The target is an AdoMet activation domain-containing protein from fungi, and the sequence used here may represent just one of its domains. The site is largely helical, bordered by loops, and mixes aromatic side chains with positively charged ones. All structures and outcomes described here are computed predictions, not laboratory measurements.

Target sequence: MVKSDQDVIKDFNKTVNMTADELEKWLKLEASQNSGWSKDDGSGESVGHESGRKIIAILQKNPKKDPSKYDQDDIAHMRKVAAYNKRHLAQEEKAKQDTESNSYKSLKNWGHDAQKS

Starting minibinder, 94 residues: SEQEEIDERRKNALNPYFFKIDPILFAAEREKNLRRRIRKYRIILRILENEIFPLYRRLNPRLQRKYSEIIDLEEELAEEVREKLAADEEELAQ

Predicted starting complex, target first:
Amino acid sequence: MVKSDQDVIKDFNKTVNMTADELEKWLKLEASQNSGWSKDDGSGESVGHESGRKIIAILQKNPKKDPSKYDQDDIAHMRKVAAYNKRHLAQEEKAKQDTESNSYKSLKNWGHDAQKS
Amino acid sequence: SEQEEIDERRKNALNPYFFKIDPILFAAEREKNLRRRIRKYRIILRILENEIFPLYRRLNPRLQRKYSEIIDLEEELAEEVREKLAADEEELAQ
């Protein structure tokens, strides 16, 4: 069954535990860029890094997390983020806690800092 | 505990399939060549329907309950990919 927008917003806010400021700082680091899939040859930006930028925009546009203020493009990305975080949080328990692992770094690009959990 | 180790091993048997899906899905979202995008969607569905869903169905009830939320997300993904595949297949036929 496809999750409602309401449930997607809830899942997003539950799994994204970084603030916009924290995520912005993280995305400036080289470690952030080295931890994900490349978008294409020309951009130099990873898929996860691009996702992180979209998350920042969503958080900044709606700092009070009012469910009625998310537009449909934001909800579409929030659905991807919630799905990504839930799948990866279920998978590699030890790697998520290792700050040097690709798992840890990738989750941070998607707004989840395992050290805060 | 021995039960935690058993649960971890069963979960890790599924990890290769999840890791296969993400890169293919991200590549499909960027793929502009219609035939290549259709192929990627078909691969994703094959992994979900032929590997992931059957593995989940064979898990004991405790593990099924533990992973029920992720299976719901994978079912959502499969539905979305079926819709995108059908749209691309219709476009290719024109």

The binder engages the site through its first and third helices. Its Phe26 nestles among target Trp37, Val47, Tyr84 and Trp110. Its acidic residues form salt bridges: Asp22 and Glu74 with target Arg87, Glu29 with target Lys80, and Glu69 with target Lys86. Each design is made from, and compared with, the best design so far.

## Design 1: N15S/F26N

N15S/F26N is predicted to be damaging, and no reliable binding pose emerges. A small polar asparagine is probably a poor substitute for binder Phe26 amid the target's hydrophobic side chains, although the mutation at position 15 may contribute.

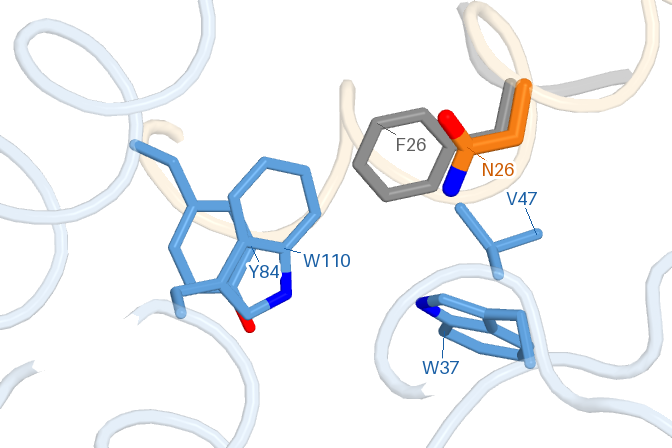
F26N laid onto the earlier pose, with the old side chain gray, the new one orange, and target Trp37, Val47, Tyr84 and Trp110 blue. Dashes in these pictures mark polar contacts in a single prediction; the description keeps to bonds found in a majority of the models.

## Design 2: I70V/L73T

I70V/L73T leaves the prediction about level and is not kept. Binder position 70 gives up its packing against target Ala90, while Thr73 retains target Lys86 and adds Ala83. Loss and gain may cancel.

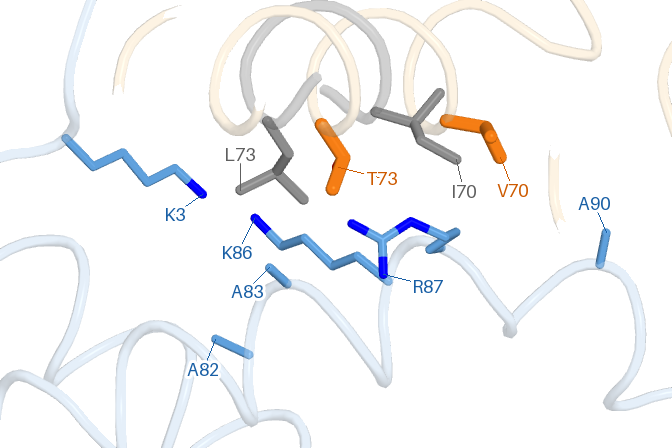
I70V/L73T near target Ala83, Lys86, Arg87 and Ala90.

## Design 3: K11E/F18G

K11E/F18G is predicted to be tolerated, with no advantage to carry forward. The binder loses the Phe18 ring that rests on target Gln91, but its Asn15 backbone now hydrogen-bonds to that residue and its Arg30 pairs with target Glu50, perhaps compensating.

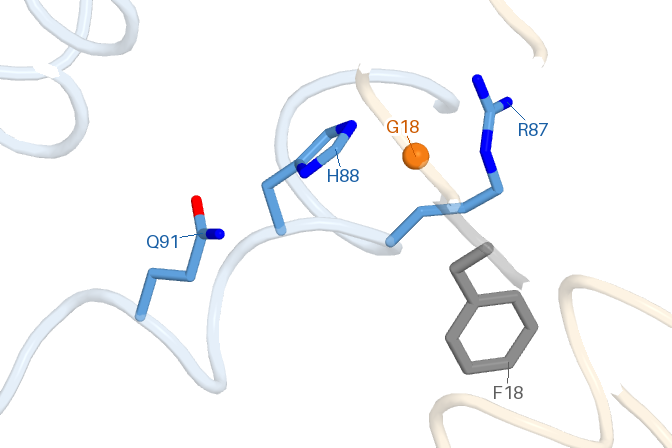
F18G beside target Arg87, His88 and Gln91.

## Design 4: N15H/E76I

N15H/E76I comes out behind in the prediction. Binder Asn15 originally grazes target Gln91, and Glu76 lies against target Val2 and Lys3. The variant cannot be placed with confidence, so the contacts do not reveal which mutation matters.

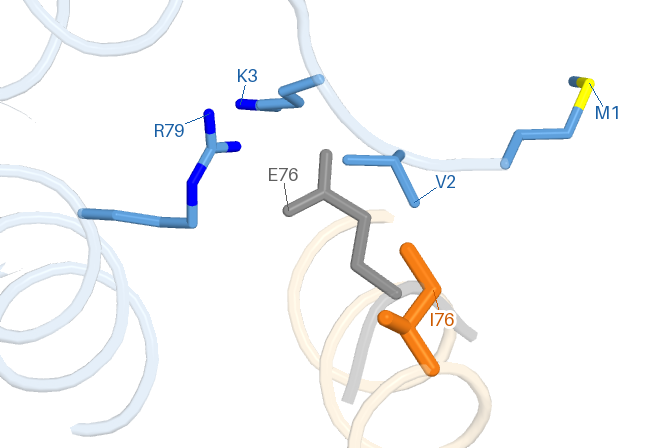
E76I with target Met1, Val2, Lys3 and Arg79.

## Design 5: E29Y/E76Q

The predicted effect of E29Y/E76Q is neutral, and neither mutation is retained. Binder Tyr29 replaces a salt bridge to target Lys80 with packing, while Gln76 only brushes target Lys3. New contacts elsewhere, with target Trp37 and Val2, may offset these losses.

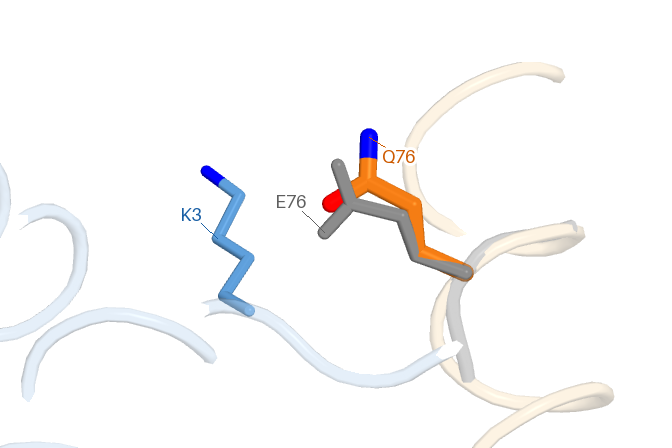
E76Q near target Lys3, with the old binder laid onto the new pose.

## Design 6: N15Y/E76F

The N15Y/E76F design is a poorer predicted binder and has no dependable pose. Both mutations exchange polar side chains for bulky rings, which may fit badly beside target Gln91 or the target's N-terminus.

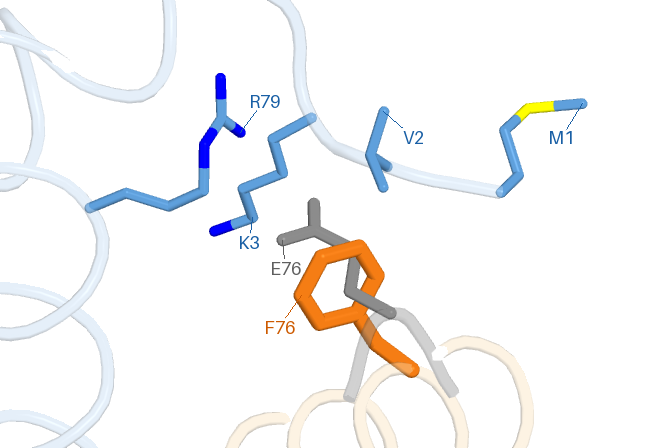
E76F with target Met1, Val2, Lys3 and Arg79.

## Design 7: L73H/E76Y

With L73H/E76Y, the modelled interface deteriorates and the pose becomes uncertain. Isoleucine, phenylalanine and tyrosine at binder position 76 all accompany setbacks, whereas glutamine does not, suggesting that bulky hydrophobic groups are unwelcome. Replacing binder Leu73, which leans on target Lys86, could also be responsible.

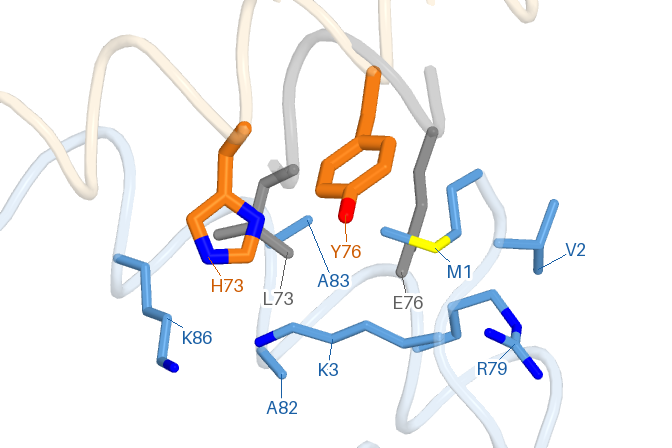
L73H/E76Y near target Val2, Lys3, Arg79, Ala83 and Lys86.

## Design 8: P23Y/L25E

With P23Y/L25E, the modelled interface improves, and both mutations are carried forward. Binder Pro23 touches only target Trp37, whereas the larger Tyr23 also reaches Ser38, Lys39 and Val47. Binder Leu25 has no stable partner, but Glu25 settles against target Lys80, where its negative charge is plausibly helpful.

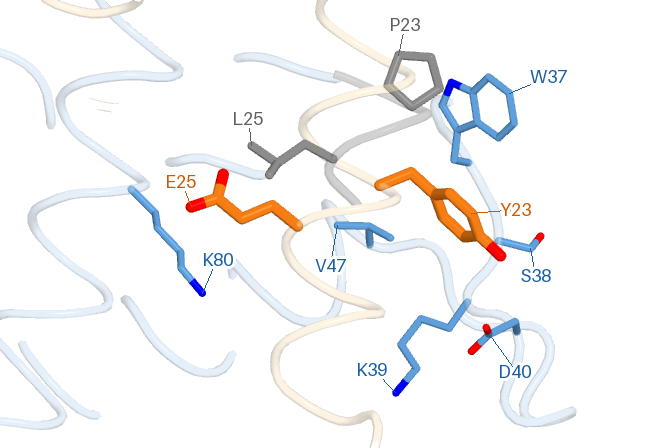
P23Y/L25E with target Trp37, Ser38, Lys39, Val47 and Lys80.

## Design 9: F18S/K20E

The predicted effect of F18S/K20E is negative. Binder Ser18 hydrogen-bonds to target His88 in place of the ring's packing on Arg87 and Gln91, and position 20 loses its faint contact with target Trp37. The pose shifts, and binder Glu25 leaves target Lys80. Since glycine at position 18 is tolerated in design 3, ring loss alone is an incomplete explanation.

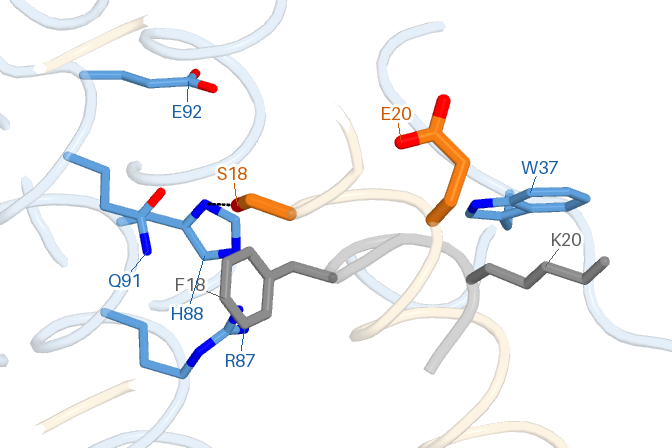
F18S/K20E near target Trp37, Arg87, His88 and Gln91.

## Design 10: E25R/F26V

E25R/F26V comes out far behind in the prediction, without a trustworthy pose. Binder Arg25 would bring positive charge toward target Lys80, and Val26 may be too short to replace the ring lying against target Val47 and Glu50. Either could account for the decline.

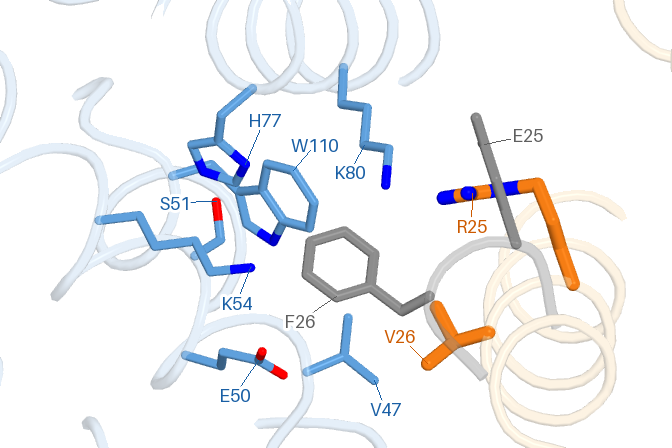
E25R/F26V with target Val47, Glu50, Lys80 and Trp110.

## Design 11: D22E/E74D

D22E/E74D is predicted to be advantageous and becomes the best design so far. Both binder residues keep their salt bridges to target Arg87, although the shorter Asp74 no longer packs against it. The longer Glu22 preserves its contact with target Tyr84 and its hydrogen bond to His88, and now lies against that histidine too. With charge unchanged, the benefit probably reflects better-matched side-chain lengths.

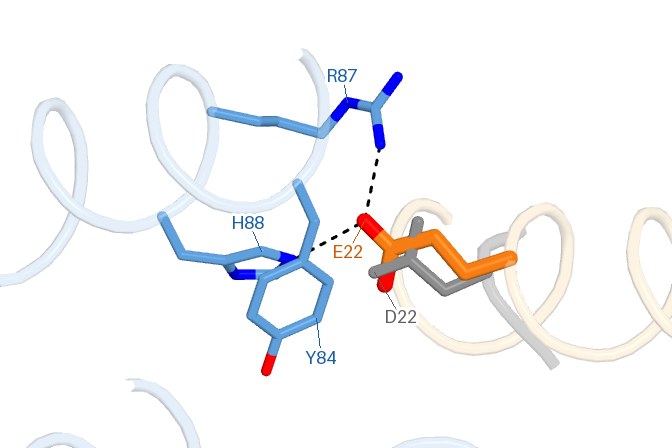
D22E beside target Tyr84, Arg87 and His88.

## Design 12: E25K/Y67W

E25K/Y67W is predicted to be severely damaging. Binder Lys25 scarcely reaches target Lys80, and Trp67 trades packing on target Ala90 for a glancing contact with Gln91. Binder Tyr23 and Phe26 also lose some packing. Together with design 10, this suggests charge repulsion at position 25, though neither design isolates it.

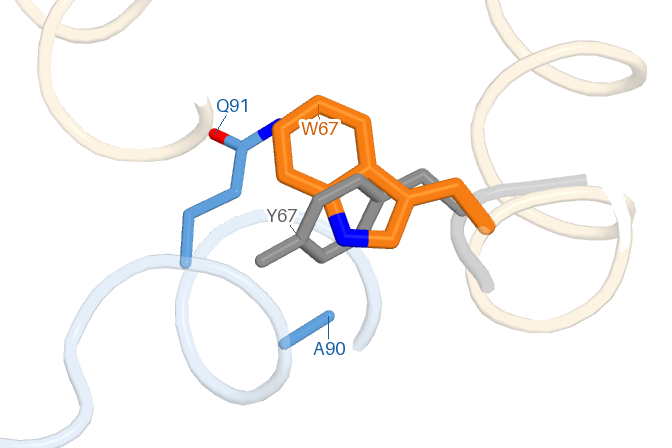
Y67W beside target Ala90 and Gln91.

## Design 13: K66R/E76D

The K66R/E76D design is a much better predicted binder, and both mutations are kept. Binder Lys66 has no lasting contact, but Arg66 forms a salt bridge with target Glu93, hydrogen-bonds to the Ala90 backbone and rests against both. Its broad guanidinium group seems suited to this double role.

Binder Asp76 leaves target Met1, keeps Val2 and gains a hydrogen bond to the Lys3 backbone. Binder Lys11, Asn15 and Tyr67 also gain hydrogen bonds, so the benefit may be widely shared.

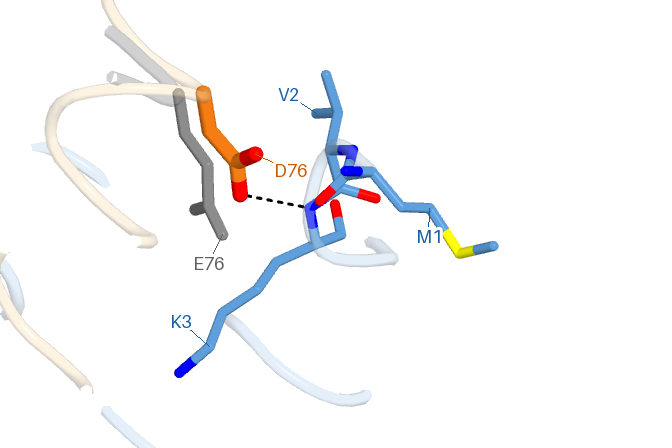
E76D with target Met1, Val2 and Lys3.

## Design 14: N12Y/E22V

For N12Y/E22V, the predicted effect is strongly negative. Binder Tyr12 gains packing on target Gln91, and Val22 sits against target Tyr84 and Trp110. Valine, however, cannot reproduce the glutamate's salt bridge to target Arg87 or its hydrogen bond to His88, and these losses likely outweigh the new packing.

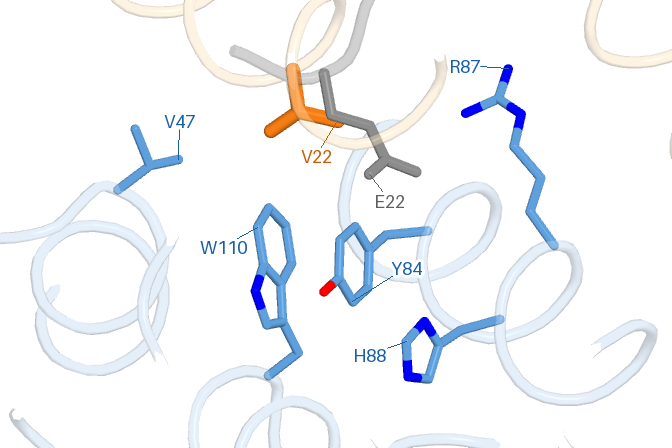
E22V among target Tyr84, Arg87, His88 and Trp110.

## Design 15: F18S/R66H

With F18S/R66H, the modelled interface deteriorates sharply and no convincing pose remains. Histidine, shorter than arginine and mostly uncharged, probably cannot span target Ala90 and Glu93. The binder also loses the Phe18 ring that covers target Arg87, His88 and Gln91.

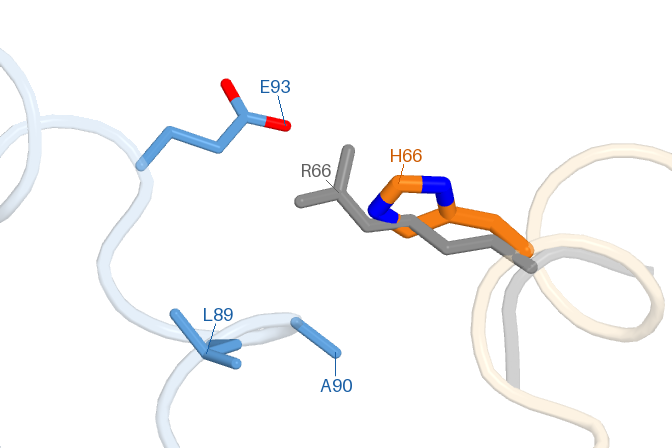
R66H laid onto the earlier pose, near target Leu89, Ala90 and Glu93.

## Design 16: I24A/E80I

I24A/E80I comes out ahead in the prediction and is retained. Binder Ile80 gives up a salt bridge to target Arg79 but packs against it and Val2, while binder Asp76 takes over the bridge. This may add hydrophobic contact without sacrificing the charge pair. Binder position 24 has no persistent contact before or after, so any contribution from it is unexplained.

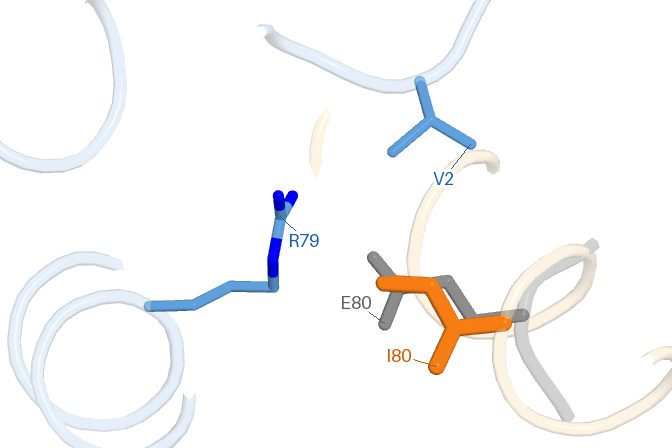
E80I beside target Val2 and Arg79.

## The resulting binder

Design 16 is the best overall and a far better predicted binder than the start, with a confidently modelled interface. It carries D22E/P23Y/I24A/L25E/K66R/E74D/E76D/E80I.

Final sequence: SEQEEIDERRKNALNPYFFKIEYAEFAAEREKNLRRRIRKYRIILRILENEIFPLYRRLNPRLQRRYSEIIDLDEDLAEIVREKLAADEEELAQ

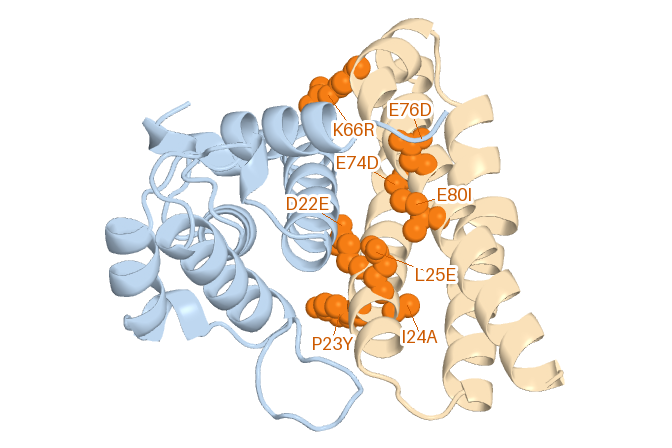
The final complex, with the target pale blue, the binder pale orange and side chains that differ from the start as orange spheres.

## What the target wants

Because the mutations come in pairs, preferences at single positions are inferences. The predictions favor acidic binder residues facing the target's basic ones: Glu22 and Asp74 at Arg87, Glu25 at Lys80, and Asp76 at Arg79. Binder Glu29 and Glu69 supply further salt bridges, although the former appears replaceable. At target Glu93 the charges reverse, and binder Arg66 is favored.

For packing, the predictions favor aromatic binder residues at 23 and 26, over the target patch formed by Trp37, Val47 and Trp110, and Ile80 beside target Val2. They also support keeping binder Asn15 and Tyr67, which hydrogen-bond to the target between His88 and Gln91.

The binder features to avoid, on these predictions, are positive charge at 25, a small side chain at 26, loss of the carboxylate at 22, and bulky hydrophobic groups at 76.